The target is 16S rRNA aminocarboxypropyltransferase from Nitrososphaerota, or possibly one domain of it. Its site combines a helical face with neighbouring loops, and the binder is a helical miniprotein of 74 residues. Every structure, gain, loss and tie below is computed rather than measured.

Target: MMNIQVVMMKQDDPRKCSAAKLVKFGLAKSVKKTTSRTLVLDPFSKKTLLKSDKKLASSVTGIDCSWNLATTAFKKTFSGIPRKLPPLLAGNPVNYSKLNKLTTVEALAAAVYILGDSDMATTLLDKFKWGHTFFALNKNILQDYSKAESESDIIEICQEYRLFV

Starting binder: MSERKLALEELLAEVVWAKYGERKSVKSEVEKVEKYIDDPELKELLKNFGKGSEEDFQKLADKIAEKIFKKIEQ

Structure prediction before any mutation:
Amino acid sequence: MMNIQVVMMKQDDPRKCSAAKLVKFGLAKSVKKTTSRTLVLDPFSKKTLLKSDKKLASSVTGIDCSWNLATTAFKKTFSGIPRKLPPLLAGNPVNYSKLNKLTTVEALAAAVYILGDSDMATTLLDKFKWGHTFFALNKNILQDYSKAESESDIIEICQEYRLFV
Amino acid sequence: MSERKLALEELLAEVVWAKYGERKSVKSEVEKVEKYIDDPELKELLKNFGKGSEEDFQKLADKIAEKIFKKIEQ
Repeated sequence: MMNIQVVMMKQDDPRKCSAAKLVKFGLAKSVKKTTSRTLVLDPFSKKTLLKSDKKLASSVTGIDCSWNLATTAFKKTFSGIPRKLPPLLAGNPVNYSKLNKLTTVEALAAAVYILGDSDMATTLLDKFKWGHTFFALNKNILQDYSKAESESDIIEICQEYRLFV
Repeated sequence: MSERKLALEELLAEVVWAKYGERKSVKSEVEKVEKYIDDPELKELLKNFGKGSEEDFQKLADKIAEKIFKKIEQ
């Protein structure tokens, strides 16, 4: 079981609501710093999250900041192991059907799903009325991503779904 | 989760992914939701699914998502 952490950058950002809600319900821990034992969801990482990464860390950390500030937020290094998510469609009402425009809860749910904890992914998304829509849009591709053993497998999956990587 | 919401989400997924892949028939998905839809514009867009432009796909996706996210999505 992978612990879930969030770094909340205290931005005036609709995505703050999803991270704060997870902390309120005790599903994620708010932290100010990361440690070496966490997978950091970093959209600028060159390495894509794989199921095998679960052995590298005891937690997954999402960085909750606005899109406007994402580049600045990730210029500061976070301790741990940076990974990006493979391409996924947003299910939230603001960005539904847009590629990679995920809320913090969507990013965390996708990560734990890929790492092999589909029950936790469901639990996270169930806190949001729109959360099941994310799973409905990405169910098949998430199942394939969770079986990927390498970056080349991720590329092959994206080609099969006709996504640009 | 309601049967209505699940059926609408299945249709939405097929419509959204058609943008990237082969435009296959959504007839079975439409049949599952048909009794929940009273929007004439949505019905017309669904009849022309495989023939539309990218803008028509987005309009169709928007109208389905509206049914999922609004009060009627109960």

The binder presents its first and fourth helices to the site. Residues numbered up to 74 here are the binder's, and those from Leu89 upward are the target's. Each candidate is made from the baseline, the best design so far, which is initially the starting binder.

With valine in place of Ala13, the first candidate is predicted to associate less readily than the baseline. Ala13, on the first helix, rests against the target's Leu137. Valine adds branched bulk there, but no reliable pose emerges to show whether crowding is responsible.

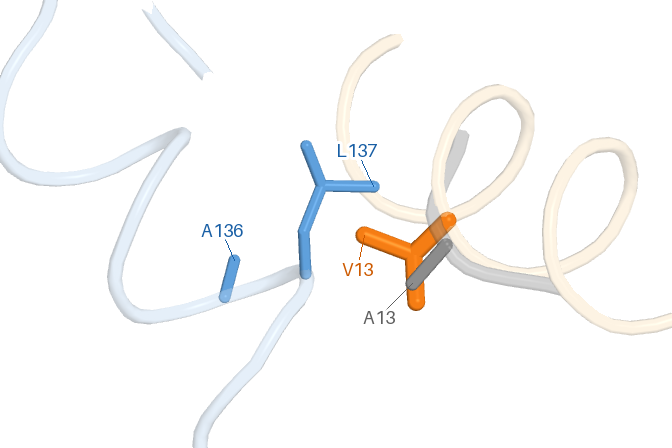
Valine in place of Ala13 near Ala136 and Leu137, with the old side chain gray, the new one orange and target residues blue. Each close-up shows one of several predicted models, with close polar atoms joined by dashes; the text counts only contacts that most of the models share.

Versus the baseline, glutamate in place of Leu6 is predicted to bind about equally well. Leu6 only grazes His132, and glutamate finds no lasting partner. Glu9, Ala13 and Asp62 each lose a contact without evident cost, and the edit is not kept.

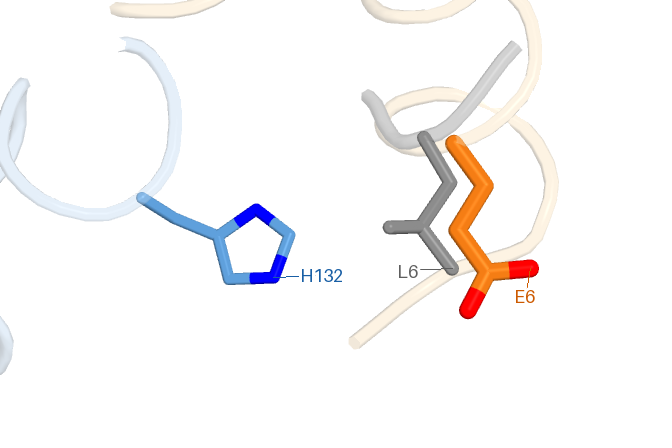
Glutamate in place of Leu6, with the target's His132.

My read on lysine in place of Glu22 with methionine in place of Ala65 is probably no real difference in predicted affinity. Loop residue Glu22 brushes Arg162, whereas lysine lies against Tyr161. On the fourth helix, methionine meets Tyr96 as alanine does, but Phe69 loses Pro93, Tyr96 and Thr133. Gains and losses may cancel, and the baseline stays.

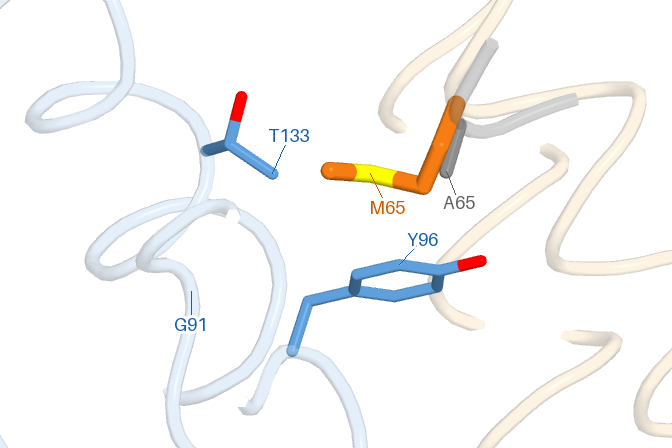
Methionine in place of Ala65, with the target's Gly91, Tyr96 and Thr133.

The computed effect on binding of tyrosine in place of Gln58 with valine in place of Phe69 is a large reduction. Gln58 hardly reaches Tyr96 and Ser97, but Phe69 nestles among Pro93, Tyr96, Trp130 and Thr133. Valine may be too short to span them, though the pose is uncertain and neither edit is tested alone.

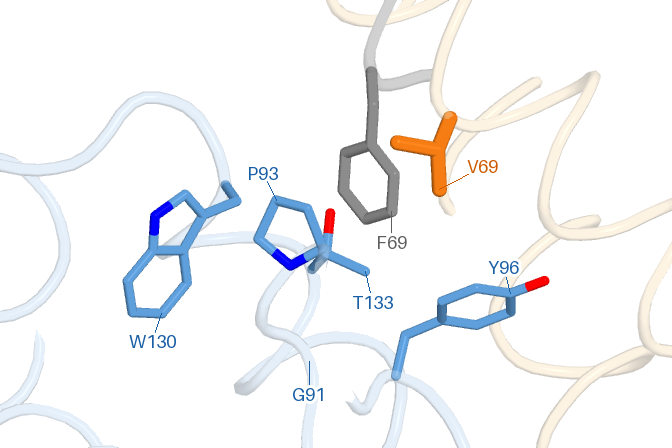
Valine in place of Phe69, laid onto the earlier pose, with the target's Gly91, Pro93, Tyr96, Trp130 and Thr133.

Given isoleucine in place of Val16 and leucine in place of Ile68, the binder is expected to associate far less readily than the baseline. Val16 sits against Ser97 and Leu137, while Ile68 skims Thr133. Both edits preserve hydrophobic character, so shape may be the problem, but there is no dependable pose to check.

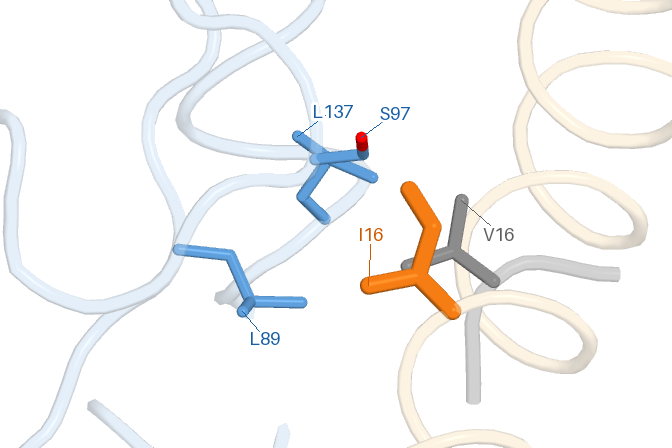
Isoleucine in place of Val16, with the target's Leu89, Ser97 and Leu137.

Versus the baseline, tyrosine in place of Phe69 binds worse in the model. The ring survives, but brings a hydroxyl into largely nonpolar surroundings by Pro93 and Trp130. A buried hydroxyl needs a partner and may lack one in this design, although the pose is unresolved.

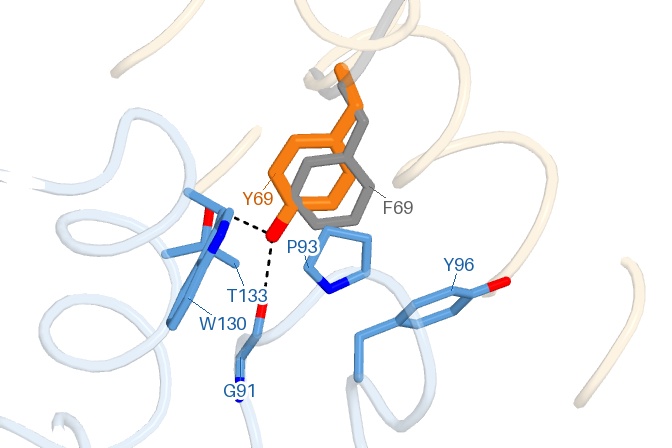
Tyrosine in place of Phe69, with the target's Gly91, Pro93, Tyr96, Trp130 and Thr133.

I read glycine in place of Glu22 with tyrosine in place of Phe69 as a probable loss in predicted affinity. Glycine removes a side chain that only brushes Arg162 and should loosen the loop. Again no clear pose forms, and the result resembles that of tyrosine alone.

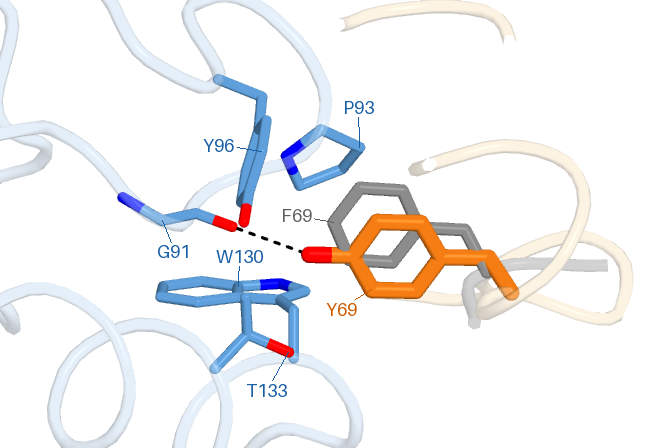
Tyrosine in place of Phe69 in this double variant, near the target's Gly91, Pro93, Tyr96, Trp130 and Thr133.

For serine in place of Ala13 with glutamate in place of Tyr20, the modelled effect on binding is a reduction. The original residues lie against Leu137 and against Arg162 and Leu163, respectively. Both replacements are more polar and may suit those leucines poorly, but no trustworthy pose separates their effects.

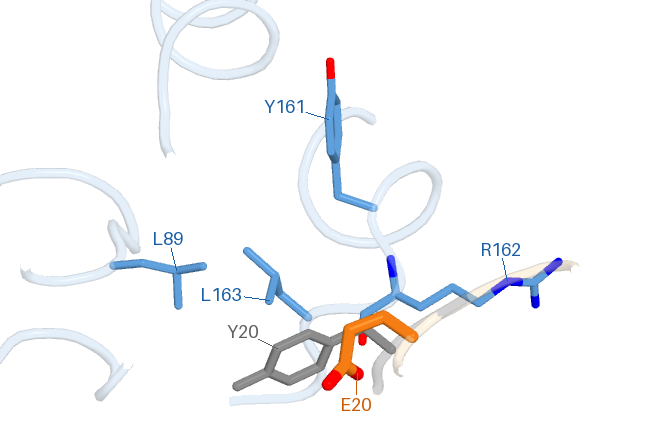
Glutamate in place of Tyr20, with the target's Leu89, Tyr161, Arg162 and Leu163.

With lysine in place of Glu9, the binder is predicted to associate far less readily than the baseline. Glu9, on the first helix, hydrogen-bonds to His132 and to both the side chain and backbone of Thr133, and touches Ala136. Lysine reverses the charge and cannot accept hydrogen bonds, which plausibly explains why no convincing pose remains.

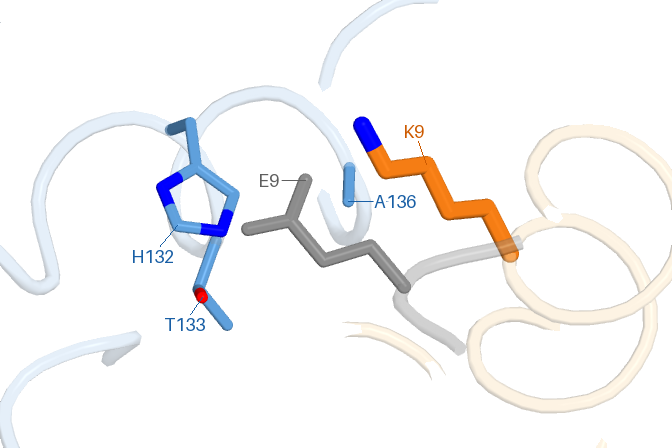
Lysine in place of Glu9, with the target's His132, Thr133 and Ala136.

Versus the baseline, tyrosine in place of both Met1 and Glu9, with leucine in place of Phe69, is expected to bind worse. These edits replace the methionine against His132, the hydrogen-bonding carboxylate and the ring beside Pro93. Without a firm pose, I cannot apportion the loss.

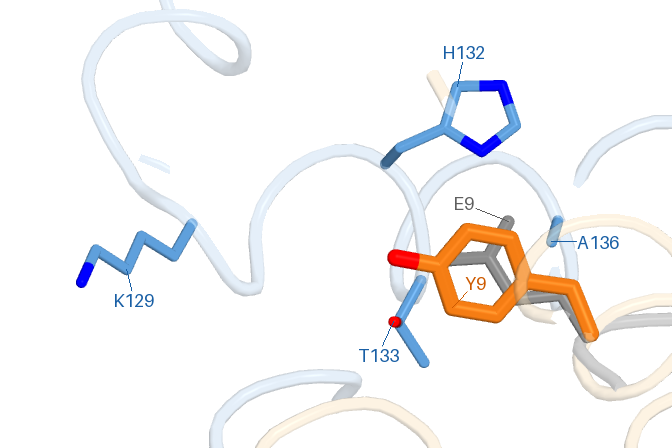
Tyrosine in place of Glu9, laid onto the earlier pose, with the target's Lys129, His132, Thr133 and Ala136.

My read on valine in place of Ala13, isoleucine in place of Ala65 and tyrosine in place of Phe69 is a probable gain in predicted affinity. Val13 reaches Ala136 as well as Leu137, and Ile65 stays against Tyr96. Tyr69 gives up Trp130 but keeps its other neighbours and hydrogen-bonds to the Gly91 backbone. Elsewhere, Lys5 loses its bond to the Lys129 backbone, Glu9 its packing against Thr133, and Leu12 its contact with Leu137.

Val13 and Tyr69 each score a predicted loss alone, so context matters. Perhaps the combination seats the helices so that the hydroxyl finds a partner, but isoleucine is never tested separately. All three edits enter the baseline.

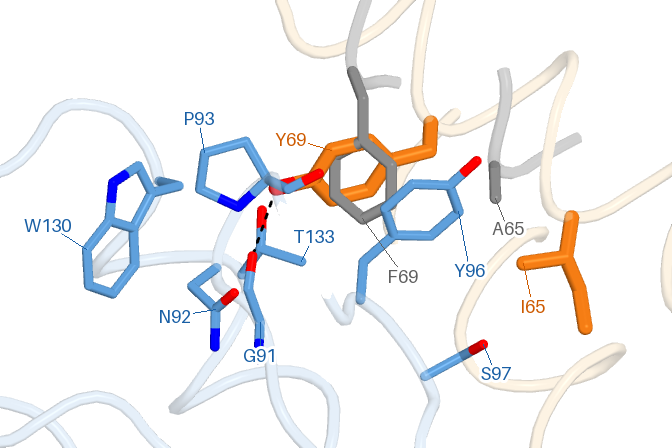
Tyrosine and isoleucine in place of Phe69 and Ala65, with the old binder laid onto the new pose, near the target's Gly91, Pro93, Tyr96 and Ser97.

The computed effect on binding of tyrosine in place of Met1, aspartate in place of Glu22 and glutamate in place of Tyr69 is a large reduction. Met1 touches His132, and Glu22 remains marginal. Glutamate has neither a ring for Pro93 and Tyr96 nor a donor for Gly91, making it my main suspect, though the pose is undetermined and the edits are confounded.

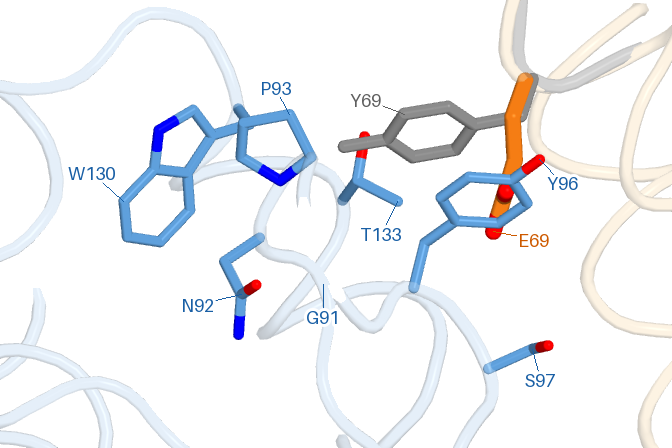
Glutamate in place of Tyr69, laid onto the earlier pose, near the target's Gly91, Pro93, Tyr96 and Thr133.

With phenylalanine in place of Leu12, the binder is predicted to associate far more readily than the baseline. Leu12, on the first helix, now only skims Thr133, whereas phenylalanine contacts Tyr96, Thr133 and Leu137. The broader ring appears to fill a gap between the target's loop and helix. This lone edit earns the credit and is carried forward.

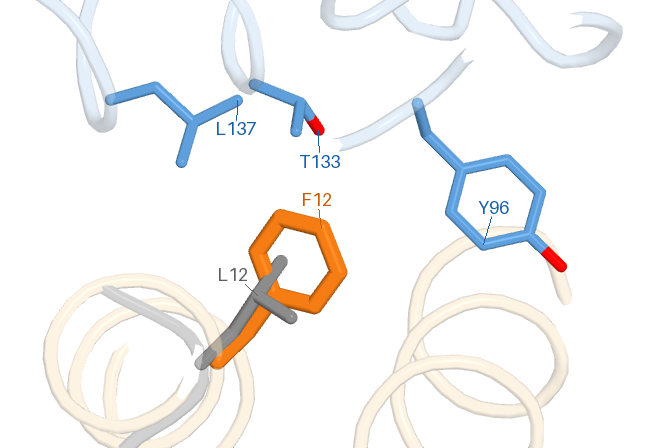
Phenylalanine in place of Leu12, with the target's Tyr96, Thr133 and Leu137.

Versus the baseline, aspartate in place of Glu9, arginine in place of Val13 and phenylalanine in place of Tyr20 together bind far worse in the model. The pose shifts. The shorter aspartate loses His132 and Ala136, while Arg13 lies against Leu89 and Leu137 and bonds through its backbone to Tyr96. Tyr20's packing with Leu89 and Leu163 and hydrogen bonds to Ser97 and Arg162 give way to Phe20 touching Thr133, and Ile65 leaves Ser97. Any of the edits could drive this rearrangement.

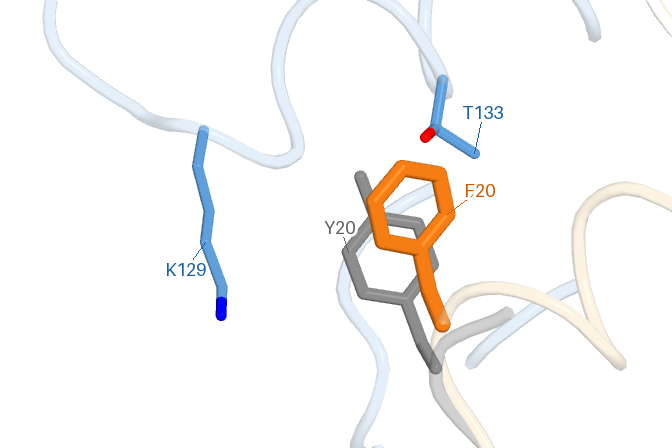
Phenylalanine in place of Tyr20, with the old binder laid onto the new pose, beside the target's Lys129 and Thr133.

I read glycine in place of Glu22 with methionine in place of Glu73 as a probable gain in predicted affinity. Gly22 gives up a faint contact with Arg162. Near the fourth helix's end, Glu73 scarcely reaches Lys129 and Trp130, whereas Met73 rests on Trp130 and hydrogen-bonds through its backbone to Lys129. Tyr20 also gains a bond to the Leu99 backbone. Methionine should suit the indole better than a carboxylate does, but glycine may contribute too, and both are kept.

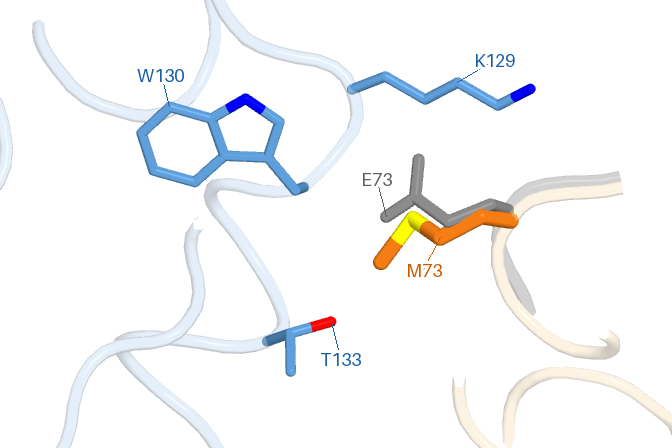
Methionine in place of Glu73, with the target's Lys129, Trp130 and Thr133.

For tryptophan in place of Gly21 with threonine in place of Tyr69, the predicted effect on binding is a large reduction. Tryptophan adds bulk at the end of the first helix, near Arg162. Threonine is probably too short to reach Gly91 or cover Pro93 and Tyr96. No credible pose distinguishes these explanations, and the baseline stands.

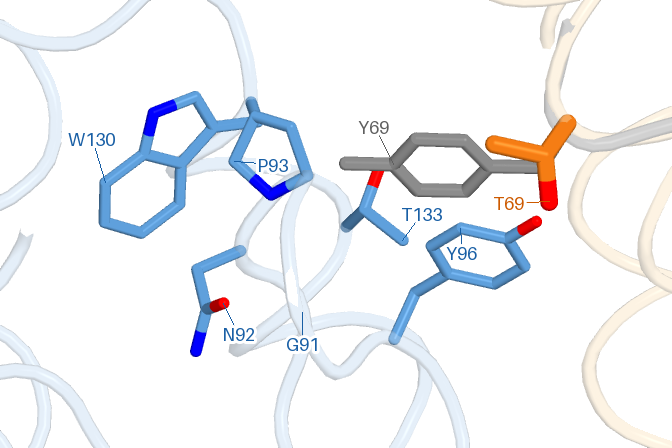
Threonine in place of Tyr69, laid onto the earlier pose, near the target's Gly91, Pro93, Tyr96 and Trp130.

The best design carries Phe12, Val13, Gly22, Ile65, Tyr69 and Met73. It has a confidently modelled interface and is predicted to bind far better than the starting binder.

Final binder: MSERKLALEELFVEVVWAKYGGRKSVKSEVEKVEKYIDDPELKELLKNFGKGSEEDFQKLADKIIEKIYKKIMQ

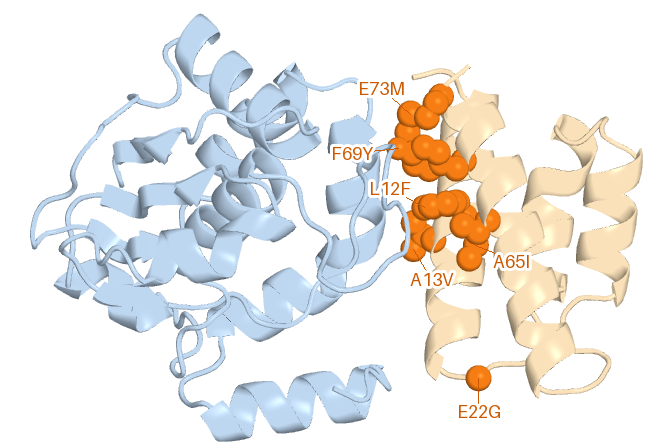
The final complex, with the target pale blue, the binder pale orange and side chains that differ from the start as orange spheres.

For this target, the predictions favor a hydrophobic first-helix face anchored by hydrogen bonds. They favor glutamate at binder position 9 for His132 and Thr133, phenylalanine at 12 between Tyr96 and Leu137, and compact valines at 13 and 16 against Leu137. Trp17, never edited, covers Leu89, Ile141, Tyr161 and Leu163, while tyrosine at 20 combines packing with bonds to the Ser97 and Leu99 backbones.

On the fourth helix, they favor isoleucine at 65 against Tyr96, an aromatic ring at 69 and methionine at 73 against Trp130. Tyrosine at 69 and valine at 13 are favored only as a set with Ile65. The clearest thing to avoid is a charge reversal at 9. Less certainly, since these edits come in combinations, avoid other replacements at 9, polar residues at 13, isoleucine at 16, loss of tyrosine at 20 and nonaromatic side chains at 69.